# Antibody edits against Immunity protein 10

The target is Immunity protein 10 from Paracoccaceae.

Target sequence: MADIEIRAQAFWTDTEDGTIAVGFASSEDPDDGYVLFEGTAGAPVKTVYVEVSDEIFGSDDAIEAVAFTDTGFTLTLTPRAASKFGMVREVEVHVAPDDAGGAAALVALKSLLG

Starting antibody Fv, numbered sequentially along each chain: VH: QITLKESGPTLVKPTQTLTLTCTVSGFMFPFFMIHWIRQPPGKALEWLGVIAAKGNAIYNAAFMSRLTITKDNSKNQVVLTMNNMDPVDTATYYCARLSRNLWAGAYWGQGTLVTVSS VL: DIQMTQSPSSLSASVGDRVTITCKASQDISDYLAWYQQKPGKAPKLLIYDASTRHTGVPDRFSGSGYGTDFTFTISSLQPEDIATYFCQQSYSYPYTFGQGTKLEIK

Folding the sequences together gives this model.
Amino acid sequence: MADIEIRAQAFWTDTEDGTIAVGFASSEDPDDGYVLFEGTAGAPVKTVYVEVSDEIFGSDDAIEAVAFTDTGFTLTLTPRAASKFGMVREVEVHVAPDDAGGAAALVALKSLLG
Amino acid sequence: QITLKESGPTLVKPTQTLTLTCTVSGFMFPFFMIHWIRQPPGKALEWLGVIAAKGNAIYNAAFMSRLTITKDNSKNQVVLTMNNMDPVDTATYYCARLSRNLWAGAYWGQGTLVTVSS
Amino acid sequence: DIQMTQSPSSLSASVGDRVTITCKASQDISDYLAWYQQKPGKAPKLLIYDASTRHTGVPDRFSGSGYGTDFTFTISSLQPEDIATYFCQQSYSYPYTFGQGTKLEIK
């Protein structure tokens, strides 16, 4: 059971100059929940910044694992980051099948983490 | 095609209030922080403050008594208000989107000249 | 506030010369240091971030180094289009602060 569940309906995949900013949000209103990732393609995953639903819940070196599924992904935060993120350990993100924006965001995230 | 654009240019008399609007496009604005930075003629850039995605602002202490930054997500706008303008506040004012993990600006507005004179 | 002291304030050099500009922070800022180029009437253009990483599309002649408090920016072979003001910026803590700039001219 994930600590936070996001049924993503809004997405962004800003790529500029080797920097990737990718986001998954419940709506276009940030108060409805989101997760975003920002980093440099090819850099170590520990340099990737993760933010969950509030700017105060943001950190680099926060990713323990990302498990991709047919319908999205599960982000597991490190124990250190989970403490900083209000005891959130797992964030589950659902992306509707055939959502083109969601598919592009998943590709961008895989590129950032790969 | 990420863009930010400041309103103006603006002429302001001493003691009056400055209002600048930054209109943005090409990105999911509600989720991004927008900074205000100014540059007096021939001088260094000065960071004024930032508005966070959730609408709270952080200000440079040197300006915080007379500075307010707000946003309207429905209009893709960030508004800077600075009270009690003085001729030393004459500068080019920029809005910018900085990278979260690099804290360096790759997306700057073109800048707007604010002149404060009697 | 973290003060950024930049040196020299102006510099005149010939095409092909090696140009070096330094920036000192009043406290340890790790590698949270950027270098910008600014031409008259234009917004600043990011050249270097994280003290030594070139922003994409920036020519190889521009480089940066340093860690902690002492930082160096170098143009290995000056070109005519490099006439500009160059300045550093720390992003270690709010308020972000900037060097006063180095105006670079060609002899």
């Amino acid at each position: 059971m994930a600590d936070i569940e996001i049924r993503a309906q809004a997405f962004w995949t800003d790529t500029e100059d080797g920097t990737i900013a990718v986001g998954f949000a419940s709506s276009e209103d940030p108060d409805d929940g989101y997760v975003l990732f920002e980093g440099t393609a090819g850099a170590p995953v520990k340099t990737v910044y993760v933010e969950v639903s509030d700017e105060i819940f943001g950190s680099d070196d926060a990713i323990e694992a990302v498990a991709f599924t047919d319908t999205g992904f599960t982000l597991t935060l490190t124990p250190r980051a989970a403490s900083k993120f209000g005891m959130v350990r797992e964030v589950e993100v659902h992306v509707a099948p055939d959502d083109a924006g969601g598919a592009a965001a998943l590709v961008a995230l895989k590129s950032l983490l790969g | 095609q990420i863009t930010l654009k400041e309103s103006g240019p603006t002429l302001v008399k001493p003691t009056q209030t400055l209002t600048l609007t930054c209109t943005v496009s090409g990105f999911m604005f509600p989720f991004f922080m927008i900074h205000w930075i100014r540059q007096p003629p021939g001088k260094a850039l000065e960071w004024l403050g930032v508005i966070a995605a959730k609408g709270n602002a952080i200000y440079n202490a040197a300006f915080m008594s007379r500075l307010t930054i707000t946003k309207d997500n429905s209009k893709n706008q960030v508004v800077l208000t600075m009270n009690n303008m003085d001729p030393v506040d004459t500068a080019t004012y920029y809005c910018a989107r900085l990278s979260r993990n690099l804290w360096a600006g790759a997306y700057w507005g073109q800048g707007t000249l604010v002149t404060v004179s009697s | 506030d973290i003060q950024m002291t930049q040196s020299p304030s102006s510099l005149s050099a010939s095409v092909g010369d090696r140009v070096t500009i330094t920036c000192k922070a009043s406290q340890d800022i790790s590698d949270y240091l950027a270098w910008y180029q600014q031409k008259p009437g234009k917004a600043p253009k990011l050249l270097i971030y994280d003290a030594s990483t070139r922003h994409t599309g920036v020519p190889d002649r521009f480089s940066g180094s340093g860690y902690g408090t002492d930082f160096t920016f170098t143009i290995s072979s000056l070109q005519p289009e490099d006439i500009a003001t160059y300045f550093c910026q720390q992003s270690y803590s709010y308020p972000y602060t900037f060097g006063q700039g180095t105006k670079l001219e060609i002899k």

However plausible they look, all structures and binding effects here are computed, not measured.

## Design 1

Q: Heavy-chain Arg97 forms a salt bridge with target Asp14, and light-chain His55 rests against target Asp17. What follows from Arg97→Tyr and His55→Val?

A: Predicted binding is far weaker, and no reliable pose emerges. Losing a positive charge beside an aspartate may be responsible, but the edits are not tested separately.

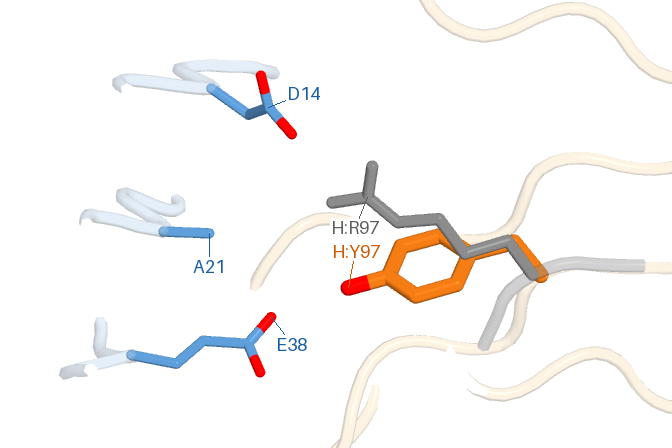
Heavy-chain Arg97→Tyr overlaid on the parent pose, with the old side chain gray, the new one orange, and target Asp14, Ala21 and Glu38 blue. The close-ups each come from a single predicted structure, whose polar contacts are dashed; some don't hold up in repeat predictions, and the text doesn't count them.

## Design 2

Q: Heavy-chain Phe31 contacts target Trp12, Ala25, Glu28, Pro30 and Tyr34, while heavy-chain Phe32 also meets Trp12. What do Phe31→Met and Phe32→Val do?

A: By the model, binding becomes much less likely, with no settled pose. This largely hydrophobic patch probably needs one or both broad rings.

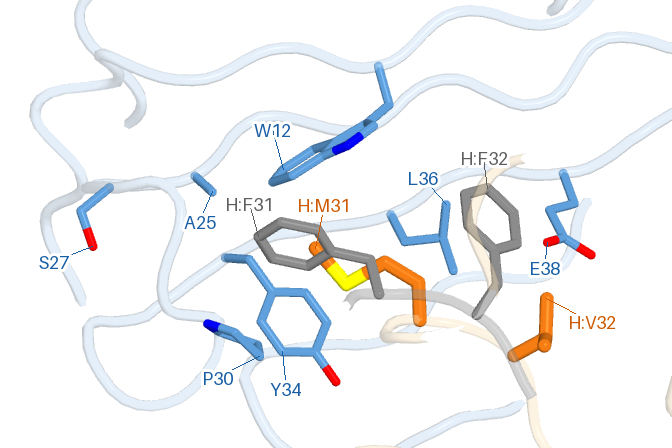
Heavy-chain Phe31→Met and Phe32→Val near target Trp12, Pro30 and Tyr34.

## Design 3

Q: Heavy-chain Met28 lies against target Trp12 and Glu28, and heavy-chain Leu102 grazes target Thr19. How do Met28→Asn and Leu102→Val fare?

A: They are predicted to weaken binding. The pose is uncertain, though a small, polar asparagine may cover Trp12 poorly.

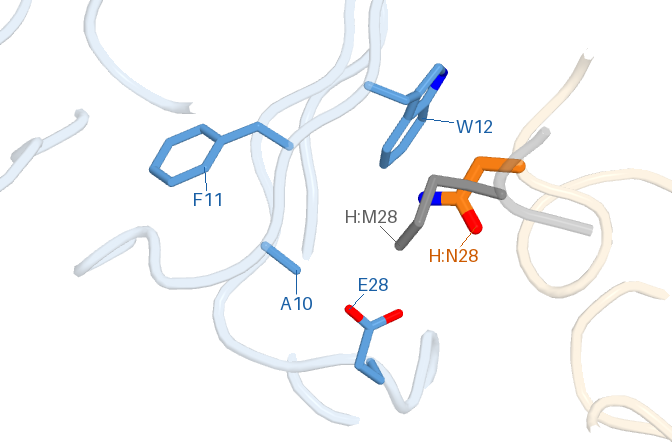
Heavy-chain Met28→Asn near target Trp12 and Glu28.

## Design 4

Q: Heavy-chain Asn101 touches target Glu38, while light-chain Ser52 has no consistent target contact. What about Asn101→Phe with Ser52→Thr?

A: The modelled interface deteriorates sharply, leaving no dependable pose. A bulky ring without hydrogen-bonding groups may fit badly at this polar site.

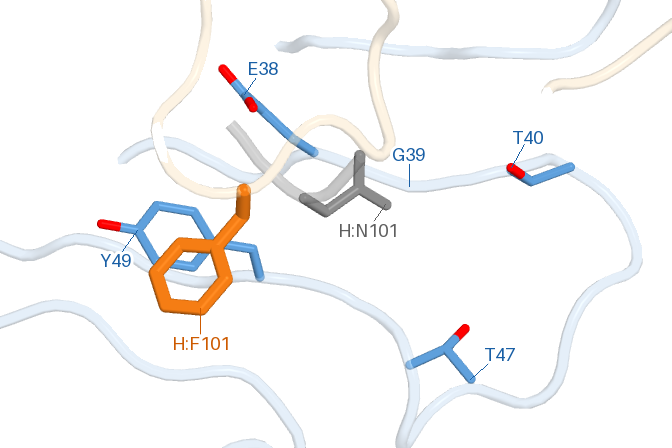
Heavy-chain Asn101→Phe near target Glu38, Gly39 and Thr40.

## Design 5

Q: Heavy-chain Ser99 hydrogen-bonds to target Glu38, which heavy-chain Arg100 and Asn101 also contact. Arg100 additionally meets target Leu36 and Tyr49 and pairs with Glu51. What happens with Ser99→Val, Arg100→Lys and Asn101→His?

A: This design is predicted to bind more tightly and becomes the parent sequence. Val99 loses the hydrogen bond, while Lys100 keeps the Glu51 salt bridge. His101 contacts target Thr19, Glu38 and Gly39 and hydrogen-bonds to Glu38 and Thr40. These additions may outweigh the loss, though no edit is isolated.

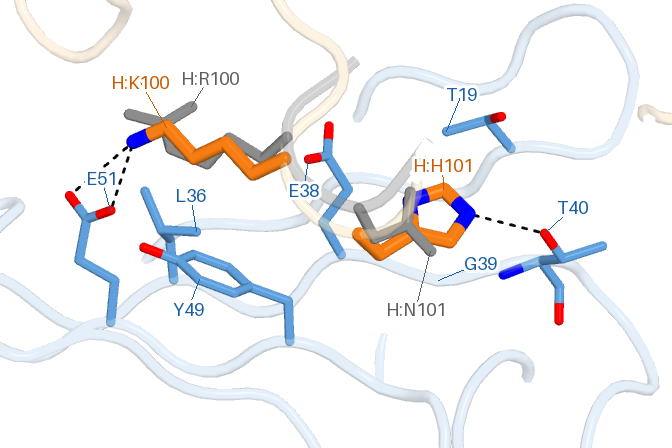
Heavy-chain Asn101→His and Arg100→Lys near target Glu38, Thr40, Tyr49 and Glu51.

## Design 6

Q: Heavy-chain Ala52 brushes target Glu55, and heavy-chain Lys100 engages target Glu38, Tyr49 and Glu51. What do Ala52→Lys and Lys100→His change?

A: The antibody is predicted to bind far worse and cannot be placed reliably. Histidine, shorter and mostly neutral, probably forfeits the Glu51 salt bridge, and lysine may crowd position 52.

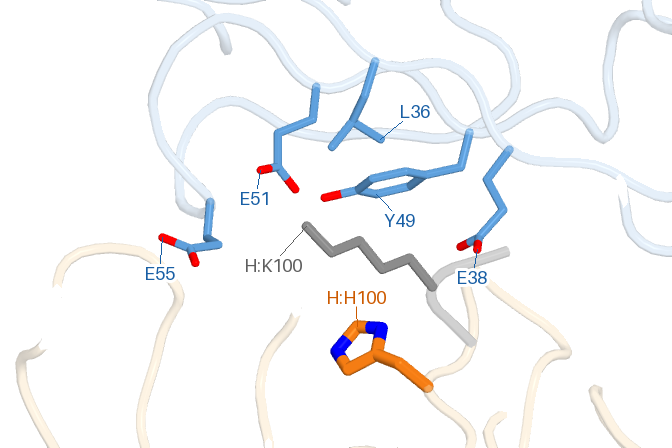
Heavy-chain Lys100→His overlaid on the parent pose near target Glu38, Tyr49 and Glu51.

## Design 7

Q: Heavy-chain His101 hydrogen-bonds to target Glu38 and Thr40, and heavy-chain Trp103 leans on target Tyr49. How do His101→Asn and Trp103→Arg fare?

A: The modelled interface improves, and both edits are kept. Asn101 retains a Thr40 hydrogen bond, Arg103 forms a salt bridge with target Asp60, and heavy-chain Lys54 gains a hydrogen bond to target Ser53's backbone. The added charge pair plausibly helps on this acidic surface.

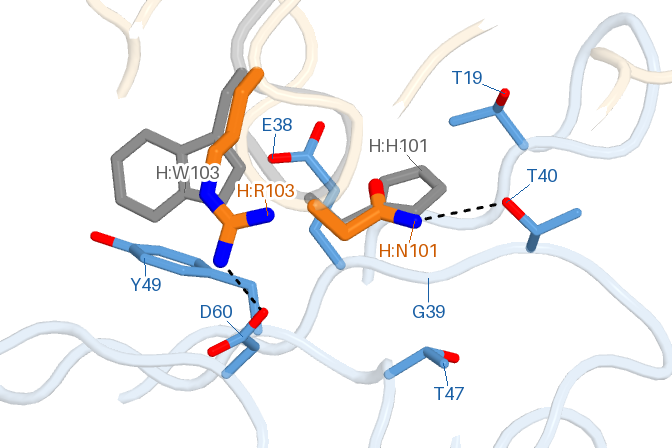
Heavy-chain His101→Asn and Trp103→Arg near target Thr40, Tyr49 and Asp60.

## Design 8

Q: Heavy-chain Lys100 and Arg103 pair with target Glu51 and Asp60, respectively. What follows from Lys100→Gln and Arg103→Lys?

A: Binding is much less likely by the model, which finds no trustworthy pose. Glutamine cannot form a salt bridge, and lysine may not reproduce arginine's geometry. Either could matter.

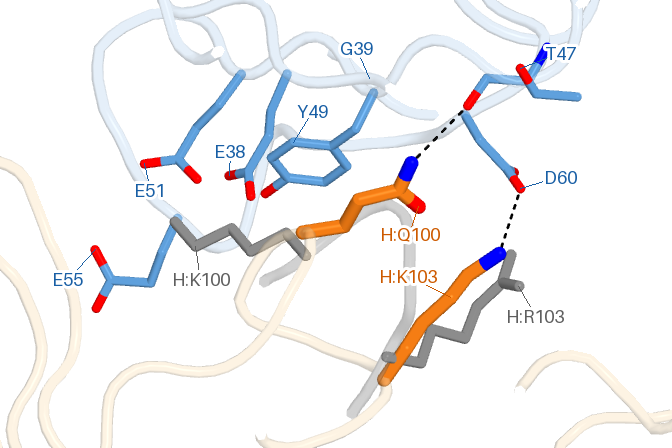
Heavy-chain Lys100→Gln and Arg103→Lys near target Glu51 and Asp60.

## Design 9

Q: Heavy-chain Met33 rests on target Glu55, which heavy-chain Ala52 only skims. What do Met33→Pro and Ala52→Gly do?

A: Together they are predicted to strengthen binding, so both enter the parent sequence. Each new residue merely grazes Glu55, leaving the gain unexplained by contacts. Altered loop shape is one possibility.

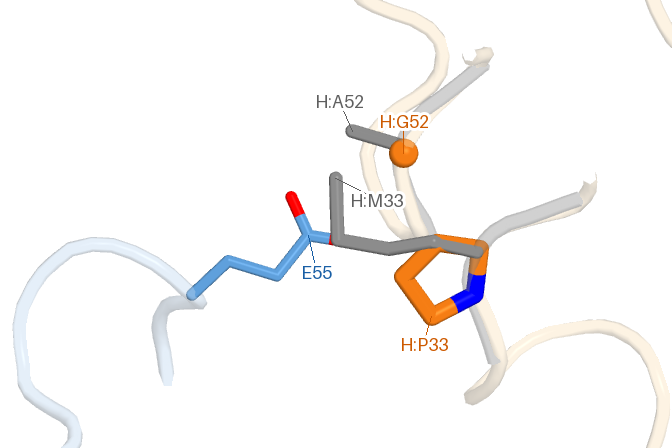
Heavy-chain Met33→Pro and Ala52→Gly near target Glu55.

## Design 10

Q: Heavy-chain Gly26 brushes target Asp14, and heavy-chain Arg97 now pairs with target Asp14 and Glu38. What about Gly26→Ser with Arg97→Phe?

A: Predicted binding falls steeply, and the pose is unresolved. As in Design 1, an aromatic ring replaces Arg97 alongside another edit, which suggests, without proving, that its charge matters.

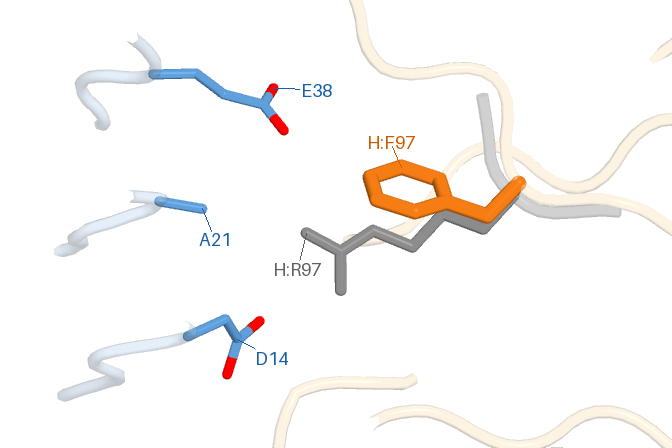
Heavy-chain Arg97→Phe overlaid on the parent pose near target Asp14 and Glu38.

## Design 11

Q: Heavy-chain Lys54 pairs with target Asp31 and Asp54, while heavy-chain Gly26 and light-chain Tyr49 skim target Asp14 and Thr40, respectively. How do heavy-chain Gly26→Tyr and Lys54→Tyr fare with light-chain Tyr49→Asn?

A: The design is predicted to bind far more weakly, in a different pose. Tyr54 contacts target Pro30, Asp31 and Asp54 without salt bridges, and neither Tyr26 nor Asn49 holds a steady contact. Lost charge pairing is a likely contributor.

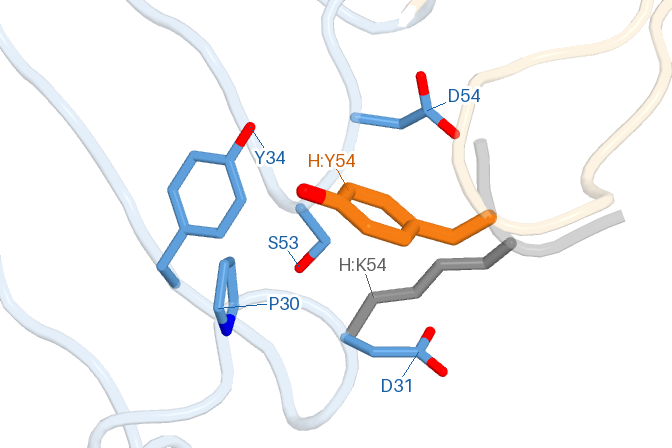
Heavy-chain Lys54→Tyr near target Pro30, Asp31 and Asp54, with the parent overlaid on the new pose.

## Design 12

Q: Heavy-chain Gly105 makes no consistent target contact. What does Gly105→Phe do?

A: The antibody is predicted to bind better, and the edit stays. Phe105 has no steady target contact either, so its effect is presumably indirect. Elsewhere, heavy-chain Pro33 settles against target Glu55, and heavy-chain Lys54 against target Pro30 and Asp31, but the salt bridges to target Asp14 and Asp31 disappear. These mixed shifts offer no clear explanation.

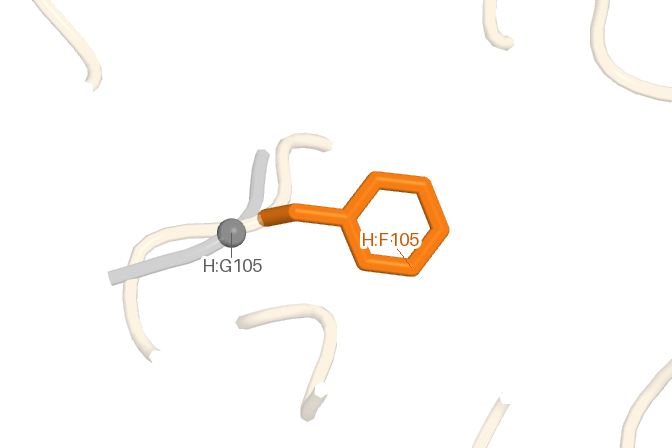
Heavy-chain Gly105→Phe, with no target residue close enough to draw.

## Design 13

Q: Heavy-chain Phe31 covers the patch around target Trp12 and Tyr34. Light-chain His55 grazes target Asp17, whose backbone hydrogen-bonds to light-chain Thr56. What follows from Phe31→Ile, His55→Asp and Thr56→Leu?

A: The modelled interface deteriorates greatly, with no credible pose. Ring loss, echoing Design 2, could contribute, as could the lost hydroxyl or repulsion between aspartates.

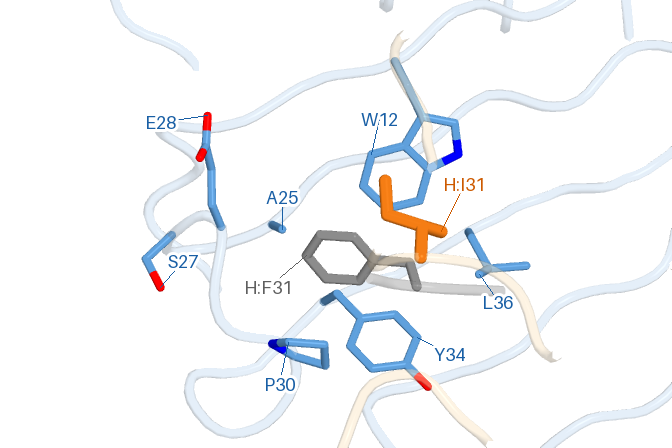
Heavy-chain Phe31→Ile overlaid on the parent pose near target Trp12, Pro30 and Tyr34.

## Design 14

Q: Heavy-chain Met28 contacts target Trp12 and Glu28, while heavy-chain Ala106 has no steady target partner. What happens with Met28→His and Ala106→Leu?

A: By the model, binding is more likely, and both edits carry forward. His28 stays against Trp12 and hydrogen-bonds to Glu28, Leu106 brushes target Thr19, and heavy-chain Lys100 gains a hydrogen bond to target Tyr49. Unlike asparagine in Design 3, histidine combines polarity with a ring, which may suit both neighbours, though Leu106 could share the credit.

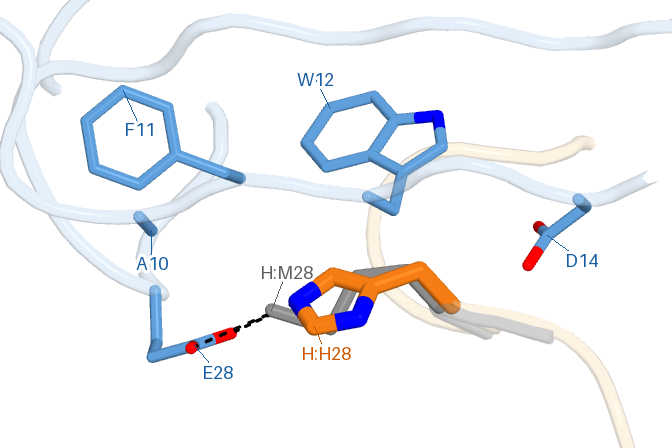
Heavy-chain Met28→His near target Trp12 and Glu28.

## Design 15

Q: Heavy-chain Val99 skims target Thr19 and Glu38, while heavy-chain Asn101 contacts target Glu38, Gly39 and Thr40. How do Val99→Thr and Asn101→Gln fare?

A: The pair is predicted to weaken binding. Thr99 only grazes Glu38. Gln101 keeps the Thr40 hydrogen bond and reaches target Tyr49, but heavy-chain Lys100 loses its Tyr49 hydrogen bond and its packing against Glu38. The longer amide may disturb its neighbour.

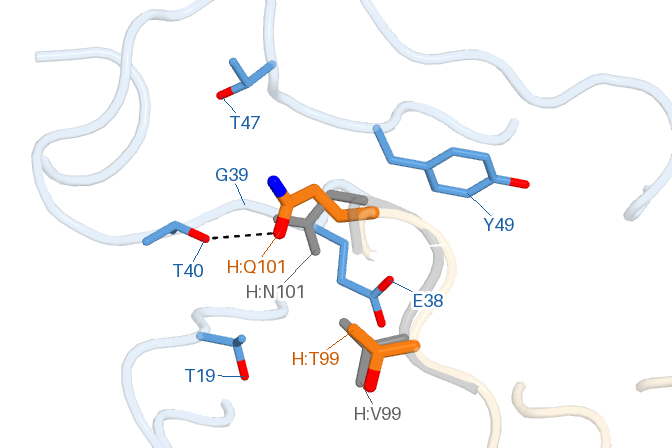
Heavy-chain Asn101→Gln and Val99→Thr near target Glu38, Thr40 and Tyr49.

## What the target wants

Design 14 is the best overall and is predicted to bind far better than the start, with a confidently modelled interface. It carries heavy-chain Met28→His, Met33→Pro, Ala52→Gly, Ser99→Val, Arg100→Lys, Trp103→Arg, Gly105→Phe and Ala106→Leu.

Final sequence: VH: QITLKESGPTLVKPTQTLTLTCTVSGFHFPFFPIHWIRQPPGKALEWLGVIGAKGNAIYNAAFMSRLTITKDNSKNQVVLTMNNMDPVDTATYYCARLVKNLRAFLYWGQGTLVTVSS VL: DIQMTQSPSSLSASVGDRVTITCKASQDISDYLAWYQQKPGKAPKLLIYDASTRHTGVPDRFSGSGYGTDFTFTISSLQPEDIATYFCQQSYSYPYTFGQGTKLEIK

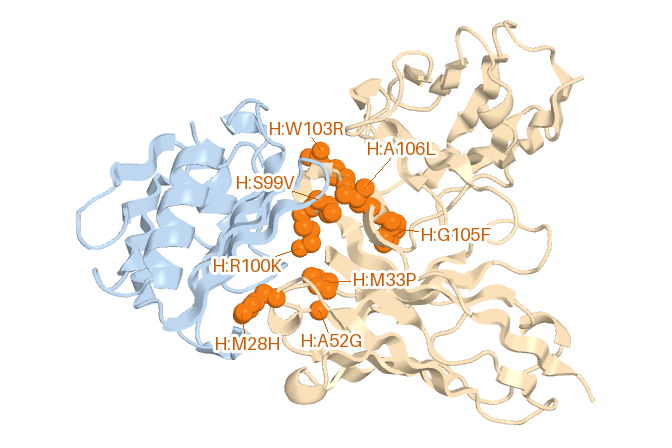
The final complex, with the target pale blue, the binder pale orange, and side chains that differ from the start as orange spheres.

The predictions favor positive side chains facing the target's acids: heavy-chain Lys54, Arg97, Lys100 and Arg103 pair with target Asp54, Glu38, Glu51 and Asp60, respectively. They also favor rings around target Trp12, supplied by heavy-chain His28, Phe31 and Phe32, and a compact hydrogen-bonding residue at heavy-chain 101 beside target Thr40. Heavy-chain Phe105, and Pro33 together with Gly52, may help indirectly through loop shape.

Most edits come in groups, so individual effects remain uncertain. Still, the predictions argue against removing the heavy-chain charges at 54, 97 or 100, trading Phe31 for a nonaromatic residue, or placing phenylalanine at 101.